A proline in a helix, followed by valines and alanines, gives a greasy centre to one surface patch of OpuCC, a glycine betaine/carnitine/choline-binding protein from Actinomycetes. Polar and charged residues surround it. This patch was the target of a helical minibinder of 82 residues. Every structure and outcome described here came from computational prediction, and none was measured.

Target sequence: MKRWGILVAGLALLASACGNPLSGGGEGGSTGDIIIGASDVGESSLLAQIYAGALRNVGAHNVTVRPPVGSREVVVKALQDKSLSVVPDYSGNLLRYFDKNTAATTSEDVYAQLKQKTPGGFEVLDQSPAQDKDLLVVGKELAATGVKTFSDLGPRCEDLVMGGPGQWSSRWKDRIKQLYGCEFKEIRTTDTGGPVTVAALKSGDVQVADLFSTSATIASNGFVPLEDDKHMFPAQNIVPLVSRGTLNDAETAALNRVSAALTTEQLTELNVQYTDEKRNAKDIAGEFLRRNGLAAS

Starting binder: MKEELREVILEAFIDDEAAEKLYELMRKYYKEQGKPFDVEAFAEAMSSKGDIEKAVRIMMRPLEKLKDPEEILEDILKKLKQ

Structure prediction before any mutation:
Amino acid sequence: MKRWGILVAGLALLASACGNPLSGGGEGGSTGDIIIGASDVGESSLLAQIYAGALRNVGAHNVTVRPPVGSREVVVKALQDKSLSVVPDYSGNLLRYFDKNTAATTSEDVYAQLKQKTPGGFEVLDQSPAQDKDLLVVGKELAATGVKTFSDLGPRCEDLVMGGPGQWSSRWKDRIKQLYGCEFKEIRTTDTGGPVTVAALKSGDVQVADLFSTSATIASNGFVPLEDDKHMFPAQNIVPLVSRGTLNDAETAALNRVSAALTTEQLTELNVQYTDEKRNAKDIAGEFLRRNGLAAS
Amino acid sequence: MKEELREVILEAFIDDEAAEKLYELMRKYYKEQGKPFDVEAFAEAMSSKGDIEKAVRIMMRPLEKLKDPEEILEDILKKLKQ
């Protein structure tokens, strides 16, 4: 029997830092390097390019975007040792990372607690109204029977099959029963908001699916997202997570303007361009910044 | 022959539209063989991180009593070509 963990390969390769205790490049942004990271979430690299463009537009000189470095744990460690300066993240998941027992679910409560629970070496900047959160989604036929909210869905659940990620049942089964009286006939593992989930809903192999708010496939297939009227799914507003002391005031304001400008609808469109149309992320980011009045002046 | 099928499955690992098309193809194939489509087997196959041989084995497992795996793969290839 072998119990062997391969060492984490997600190291920050800063060969120039081998003999220097100062990792992560310069401080203060105005004279040092700003290193923007990305997580394993597919849109994270696109958001990182938007941050990079916004920072360059206010005069930051050496802005570098790193390839995705791994899970949130790896990213947070890189921010702690300053090998990354800034990473886009999601408010609800980030809050749960810092406070596993949080009960906050609304945008206001999540963000307020996140600001309180973020450790002193980090700073969370302004949240965007843009969210990338879980939805429950149904086909037109079920929606036409009057199902508009999770509360409407609840009494129907025993006749319905649900499709979602493998951990959905362990995470949400008891909570949806508690809040909505919903016990699905069956919960099937499909994928995490991807093509297997979409295909299963489209074909009728499942009647309810967990998809993300930024999925263009919801509208394009005529699916109907249900309102989470009791806030079972926590808010996931886009937030910049910053290694404290790495940005100056102008740079901080630039990222806050990005947050203010970005909506869920825009994030969905950007993901279509990046993921489906395979457009270059830097070009998408530049276009977004110009369109929203965030280009250099 | 096998190379063409590998390309289709590889495309399904990296392109969502191709994955949806493969899902529907396999769903129709199961129905033609008189078998219920195994959604979770398909999902498991697609989570194989690009291990095409493993994905094929998982998708074919419910059908192995009916045909040799190579015959199943060739049937699928014909359907992809129409």
């Amino acid at each position: 029997m072998k119990r062997w963990g391969i060492l984490v390969a997600g190291l920050a390769l800063l060969a120039s830092a081998c003999g220097n205790p100062l990792s992560g490049g310069g401080e203060g942004g105005s004279t040092g390097d700003i290193i923007i990271g990305a997580s394993d979430v597919g849109e994270s690299s696109l958001l990182a390019q938007i941050y990079a463009g916004a920072l360059r537009n206010v005069g930051a000189h050496n802005v570098t975007v790193r390839p995705p470095v791994g899970s949130r744990e790896v990213v947070v460690k890189a921010l702690q040792d300053k090998s990354l300066s800034v990473v886009p993240d999601y408010s609800g998941n980030l809050l749960r990372y810092f406070d596993k027992n949080t009960a906050a679910t609304t945008s206001e409560d999540v963000y307020a607690q996140l600001k309180q629970k973020t450790p002193g070496g980090f700073e969370v900047l302004d949240q965007s109204p843009a969210q990338d959160k879980d939805l429950l989604v149904v086909g037109k036929e079920l929606a036409a029977t009057g199902v508009k909210t999770f509360s409407d869905l609840g009494p129907r659940c025993e006749d319905l099959v649900m499709g979602g990620p493998g951990q959905w049942s362990s995470r949400w089964k008891d909570r949806i029963k508690q809040l909505y009286g919903c016990e699905f006939k069956e919960i099937r593992t499909t994928d995490t908001g991807g093509p297997v989930t979409v295909a299963a809903l489209k074909s009728g192999d499942v009647q309810v699916a967990d998809l993300f708010s930024t999925s263009a496939t919801i509208a394009s297939n005529g699916f109907v997202p249900l309102e989470d009227d009791k806030h079972m799914f926590p808010a996931q507003n886009i937030v910049p997570l910053v290694s404290r002391g790495t940005l100056n005031d102008a740079e901080t304001a630039a990222l806050n303007r990005v947050s203010a400008a970005l909506t869920t609808e825009q994030l969905t469109e950007l993901n279509v361009q990046y993921t489906d149309e395979k457009r270059n992320a830097k070009d998408i980011a530049g276009e977004f910044l110009r369109r929203n009045g965030l280009a250099a002046s | 022959m096998k190379e063409e099928l590998r390309e289709v499955i590889l495309e399904a690992f990296i392109d969502d539209e191709a994955a949806e098309k493969l899902y529907e193809l396999m769903r129709k194939y199961y129905k033609e063989q008189g078998k219920p489509f195994d959604v979770e087997a398909f999902a498991e196959a697609m989570s194989s991180k690009g291990d095409i041989e493993k994905a094929v084995r998982i998708m074919m497992r419910p059908l192995e009593k009916l045909k040799d795996p190579e015959e199943i793969l060739e049937d699928i290839l014909k359907k992809l070509k129409q």

The binder faced the target with its second and third helices. Each design was built from, and compared with, the best so far, called the incumbent. All substitutions were in the binder.

Y23E, R27Y and A43R together were predicted to impair binding severely. The binder's Tyr23 had covered the target's Val196, Ala199 and Ala200 and hydrogen-bonded to its Asp205, while Arg27 formed a salt bridge with that aspartate and a hydrogen bond to the Ser203 backbone. The variant could not be placed reliably, perhaps because it put an acid on a nonpolar surface and removed Asp205's positive partner.

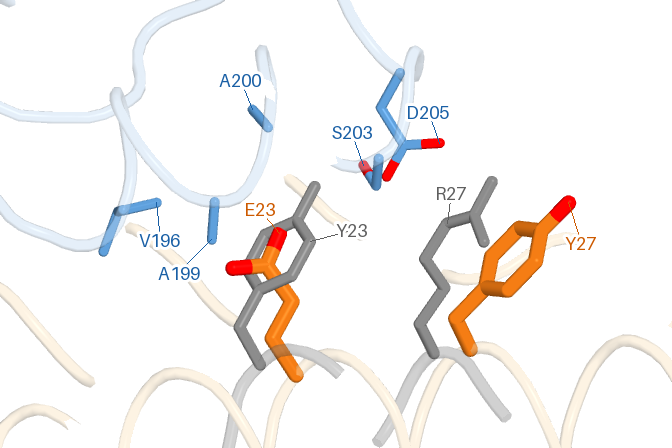
Y23E and R27Y overlaid on the incumbent's pose near Val196 and Asp205, with old side chains gray, new ones orange and target residues blue. These views use one predicted model apiece and draw its polar contacts as dashes; the discussion ignores those that don't recur across predictions.

For D16K, E20D and E40R, the predicted effect was strongly unfavorable. The binder's Asp16 and Glu20 had both rested against the target's Pro195, and its Glu40 had lain along the target's Arg188 and hydrogen-bonded to the Thr189 backbone. No dependable pose emerged, though setting one arginine beside another may have contributed.

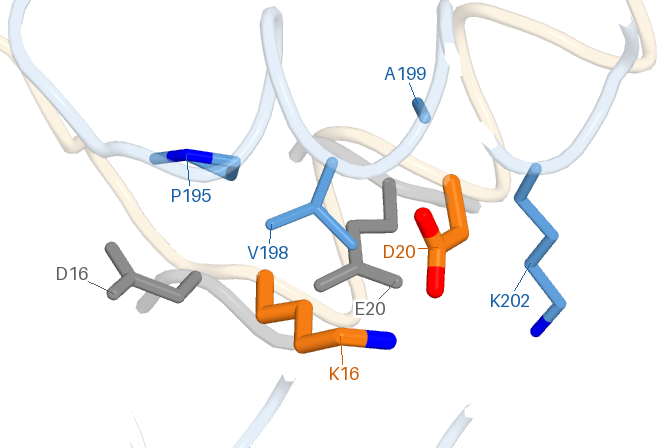
E20D and D16K overlaid on the incumbent's pose near Pro195, Val198 and Ala199.

The next design carried A19P, F37Y and E40R, and the computed outcome was a steep decline. Its position on the target was uncertain. Besides replacing Glu40 again, it put proline, which cannot donate a backbone hydrogen bond, into the binder's second helix where Ala19 had met the target's Pro195.

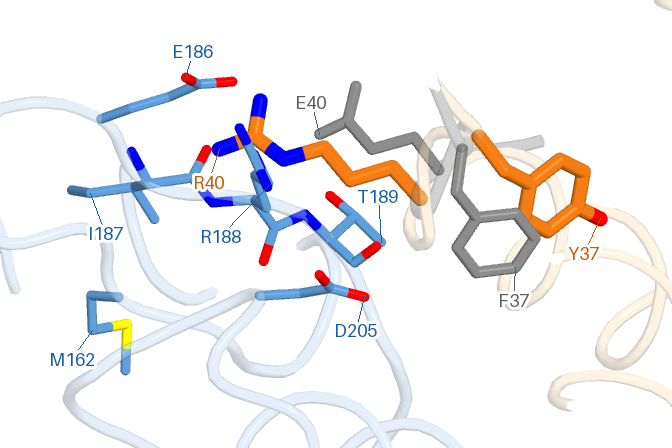
E40R and F37Y overlaid on the incumbent's pose near Arg188, Thr189 and Asp205.

A19G, S47N and E74K seemed to help in the prediction, and this design became the incumbent. Where Ser47 had made no lasting contact, Asn47 hydrogen-bonded to the backbone of the target's Thr190 and touched its Asp191. An amide suits exposed loop backbone, making this the likeliest source of the gain, though it was not tested alone. Gly19 only grazed Pro195, and Lys74 stayed off the interface. Meanwhile the binder's Glu20 lost contact with Ala199, and Glu40 lost its hydrogen bond.

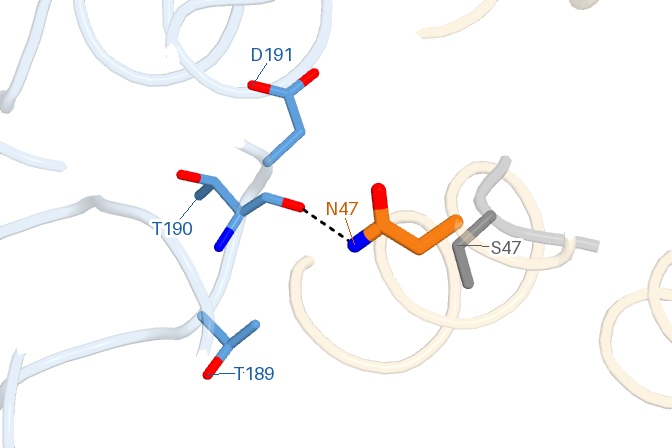
S47N beside the target's Thr189, Thr190 and Asp191.

The V39A, E40R and F42L variant showed much weaker predicted binding. The binder shifted, Ala39 lost valine's contact with the target's Asp205, and Arg40 left Arg188 to brush Thr189. Leu42 still reached the target's Val196, as Phe42 had. Glu40 had sat near the like-charged Glu186 of the target, but reversing its charge brought no evident benefit in this combination.

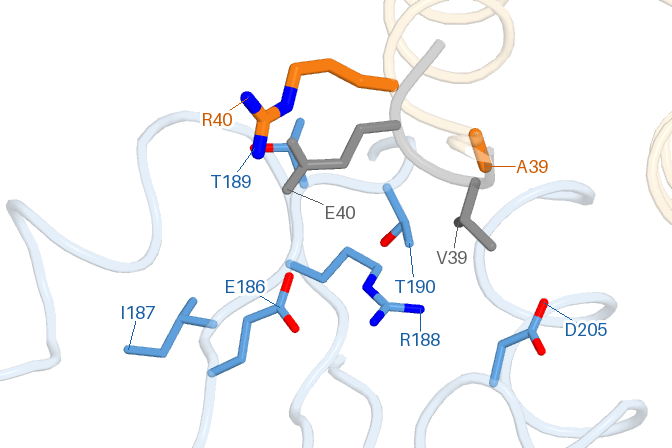
E40R and V39A near the target's Glu186, Arg188 and Asp205.

E20Y, Y23D and F42Y in the binder were predicted to weaken binding greatly. No trustworthy complex was obtained. A short, charged aspartate could hardly replace the Tyr23 ring over the target's valine and alanines, and Tyr42 may have brought an unpaired hydroxyl toward Val196.

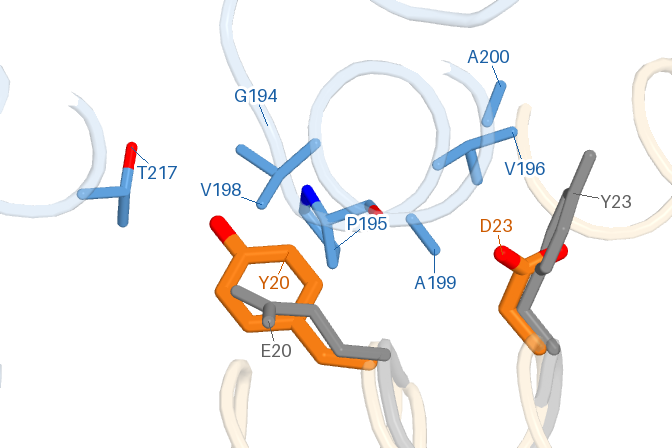
E20Y and Y23D overlaid on the incumbent's pose near Pro195, Val196 and Ala199.

D16Q, E24L and P62M were predicted to improve binding, and all were carried forward into a new incumbent. Asp16 had touched only the target's Pro195, whereas the longer, neutral Gln16 also reached Gly194 and Thr217. Leu24 traded glutamate's salt bridge with the target's Lys202 for nonpolar contact with Ala199, and Met62 lay outside the interface. Wider, uncharged coverage of the target helix may have outweighed an exposed ion pair.

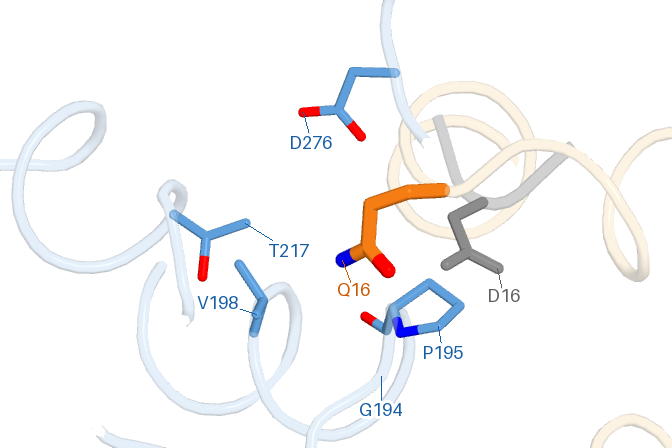
D16Q beside the target's Gly194, Pro195 and Thr217.

The modelled effect of R27P, F42Y and N47D was highly unfavorable. The pose was unresolved, but each substitution carried a plausible cost. Proline removed the Arg27 salt bridge and risked bending the helix, Tyr42 added polarity near Val196, and Asp47 exchanged a hydrogen-bond donor for a negative charge near the target's Asp191.

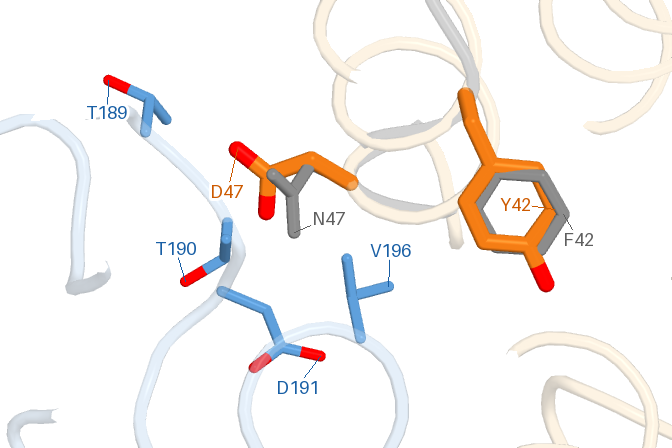
N47D and F42Y overlaid on the incumbent's pose near Thr190, Asp191 and Val196.

Another design introduced D15L, E20V and R27Y, and predicted binding fell sharply. Its placement was unreliable. The binder's Asp15 had only skimmed the target's Lys278, so losing Arg27's polar contacts or Glu20's reach to Pro195 and Val198 seemed a likelier cause.

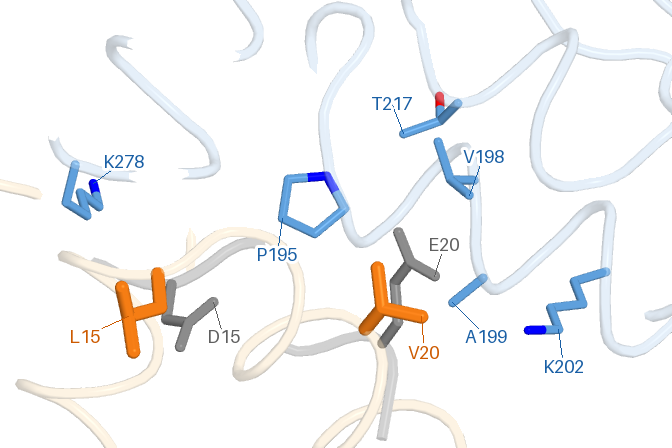
E20V and D15L near the target's Pro195, Val198 and Lys278.

D15N, M60E and L73M appeared to do little to computed binding, and the incumbent stayed. Asn15 gave up the faint contact with Lys278, the other two positions remained clear of the target, and Glu40 regained its hydrogen bond to Thr189. The Lys278 contact therefore looked dispensable.

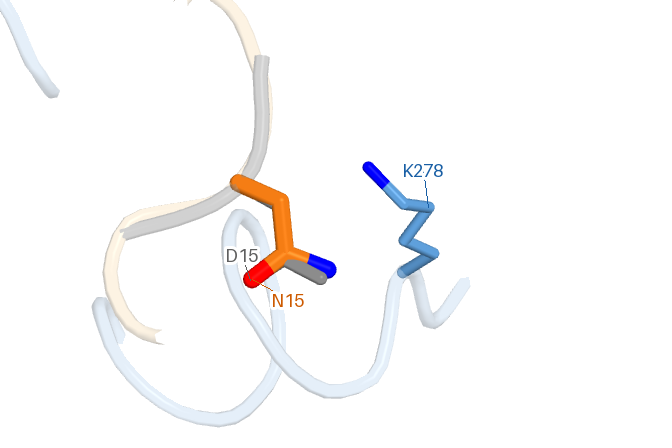
D15N beside the target's Lys278.

The A12G, P36K and D38S variant showed essentially unchanged predicted binding and was not kept. None of the original residues had engaged the target consistently, and among the replacements only Gly12 even brushed Pro195.

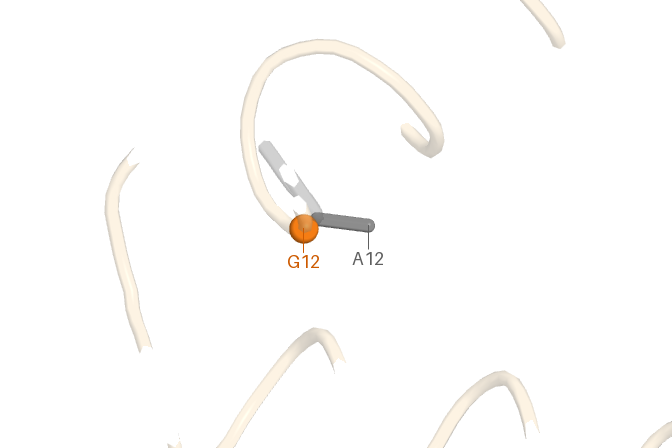
A12G, with no target residue close enough to be drawn.

Y23I, V39L and E40M were expected from the modelling to weaken binding drastically. The variant found no convincing pose. Isoleucine was nonpolar but lacked tyrosine's span and its hydroxyl for Asp205, while the other substitutions altered the binder residues lying against Arg188. Hydrophobicity alone apparently did not suffice.

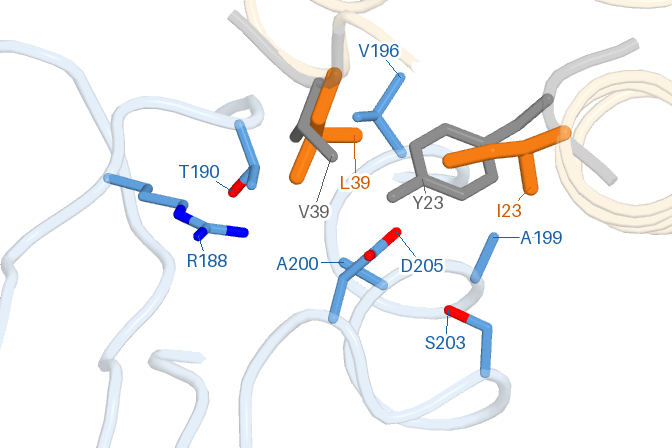
Y23I and V39L near the target's Arg188, Val196 and Asp205.

E20S, E40R and F42M impaired predicted binding by a wide margin. Ser20 gained a hydrogen bond to the Pro195 backbone but no longer reached Val198. Arg40 left Arg188 and scarcely met Glu186, and Met42 lost phenylalanine's contact with Val196. The new hydrogen bond seemingly could not repay these losses.

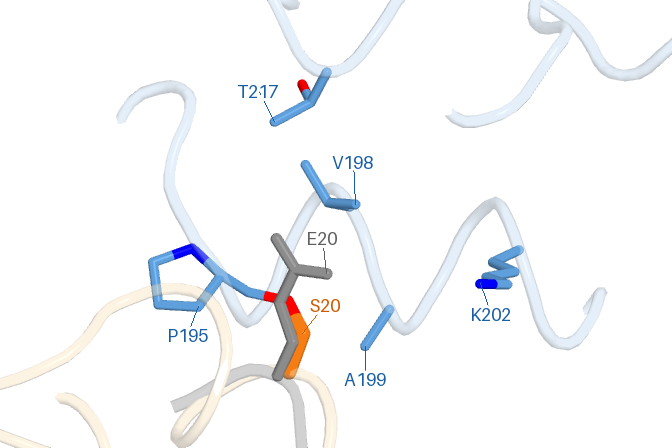
E20S beside the target's Pro195, Val198 and Ala199.

With E20Q, R27E and F42Y, the computed effect was again very unfavorable. The binder could not be positioned with any certainty. Glu27 would have faced the target's Asp205 with repulsion where arginine had offered attraction, although the accompanying substitutions could have shared the blame.

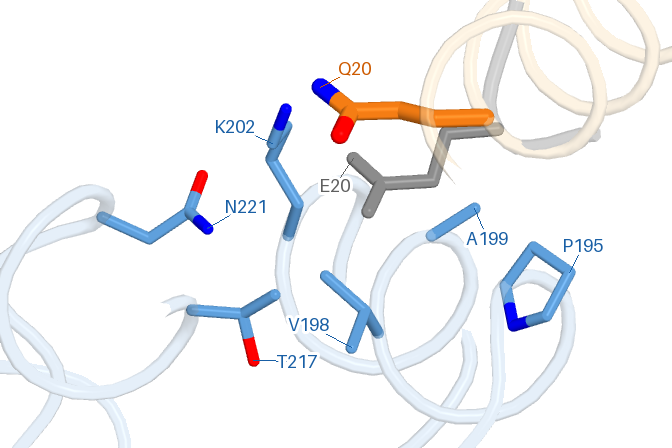
E20Q overlaid on the incumbent's pose near Pro195, Val198 and Lys202.

The binder next received I14Q, G19V and E20L, with no appreciable change in predicted binding, so the incumbent remained. Val19 settled against Pro195, Leu20 met Ala199 instead of Pro195 and Val198, and Gln14 stayed clear of the target. Leu24 lost Ala199 and Val39 lost Arg188, while Glu40 recovered its hydrogen bond. Gains and losses may have cancelled, and glutamate was evidently not essential at position 20 in this setting.

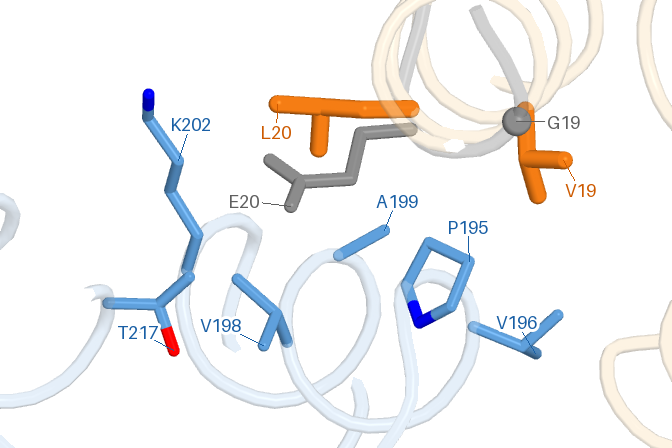
E20L and G19V near the target's Pro195, Val198 and Ala199.

D15G, R27H and F42W seemed to hurt badly in the prediction. No credible pose was found. Histidine, shorter and mostly neutral, was likely a poor stand-in for arginine at Asp205, and tryptophan may have been too bulky beside Val196.

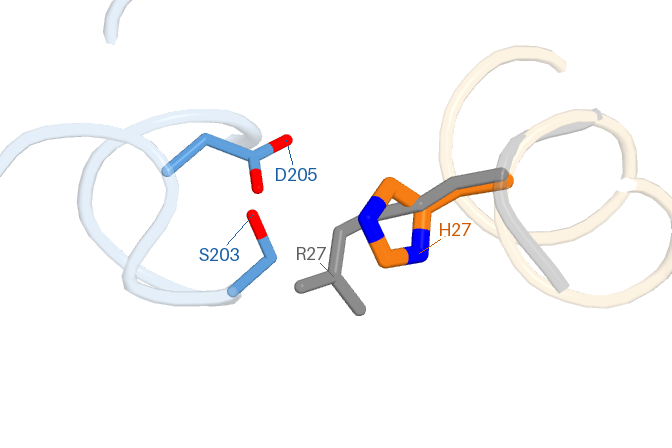
R27H overlaid on the incumbent's pose near Ser203 and Asp205.

The best design overall combined A19G, S47N and E74K with D16Q, E24L and P62M. It was predicted to bind far better than the start, with a confidently modelled interface.

Final binder: MKEELREVILEAFIDQEAGEKLYLLMRKYYKEQGKPFDVEAFAEAMNSKGDIEKAVRIMMRMLEKLKDPEEILKDILKKLKQ

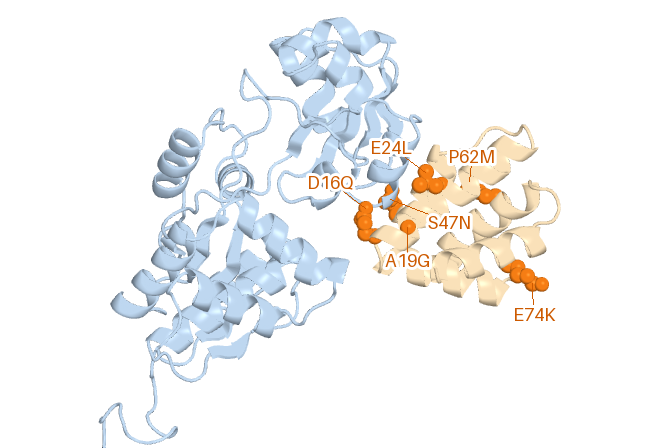
The final complex, with the target pale blue, the binder pale orange and side chains that differ from the start as orange spheres.

The predictions favored a binder that covered the target's nonpolar helix and paired with the polar groups around it. At the centre, Tyr23 supplied a ring for Val196, Ala199 and Ala200 and a hydroxyl for Asp205, while Phe42 and Met46 added nonpolar contact with Val196. At the edges, Arg27 offered a long, positive side chain to Asp205 and Ser203, and Val39 and Glu40 lay against Arg188. The designs with better predicted binding added neutral amides at binder positions 16 and 47, toward Pro195 and the Thr190 backbone, and a leucine at 24 for Ala199.

Every design that replaced Tyr23, Arg27, Glu40 or Phe42 fared far worse computationally, though none of these substitutions was tested alone. The predictions thus favored keeping all four, and avoiding acids near Asp191 or Asp205, arginine beside Arg188, and proline within the binder's second helix.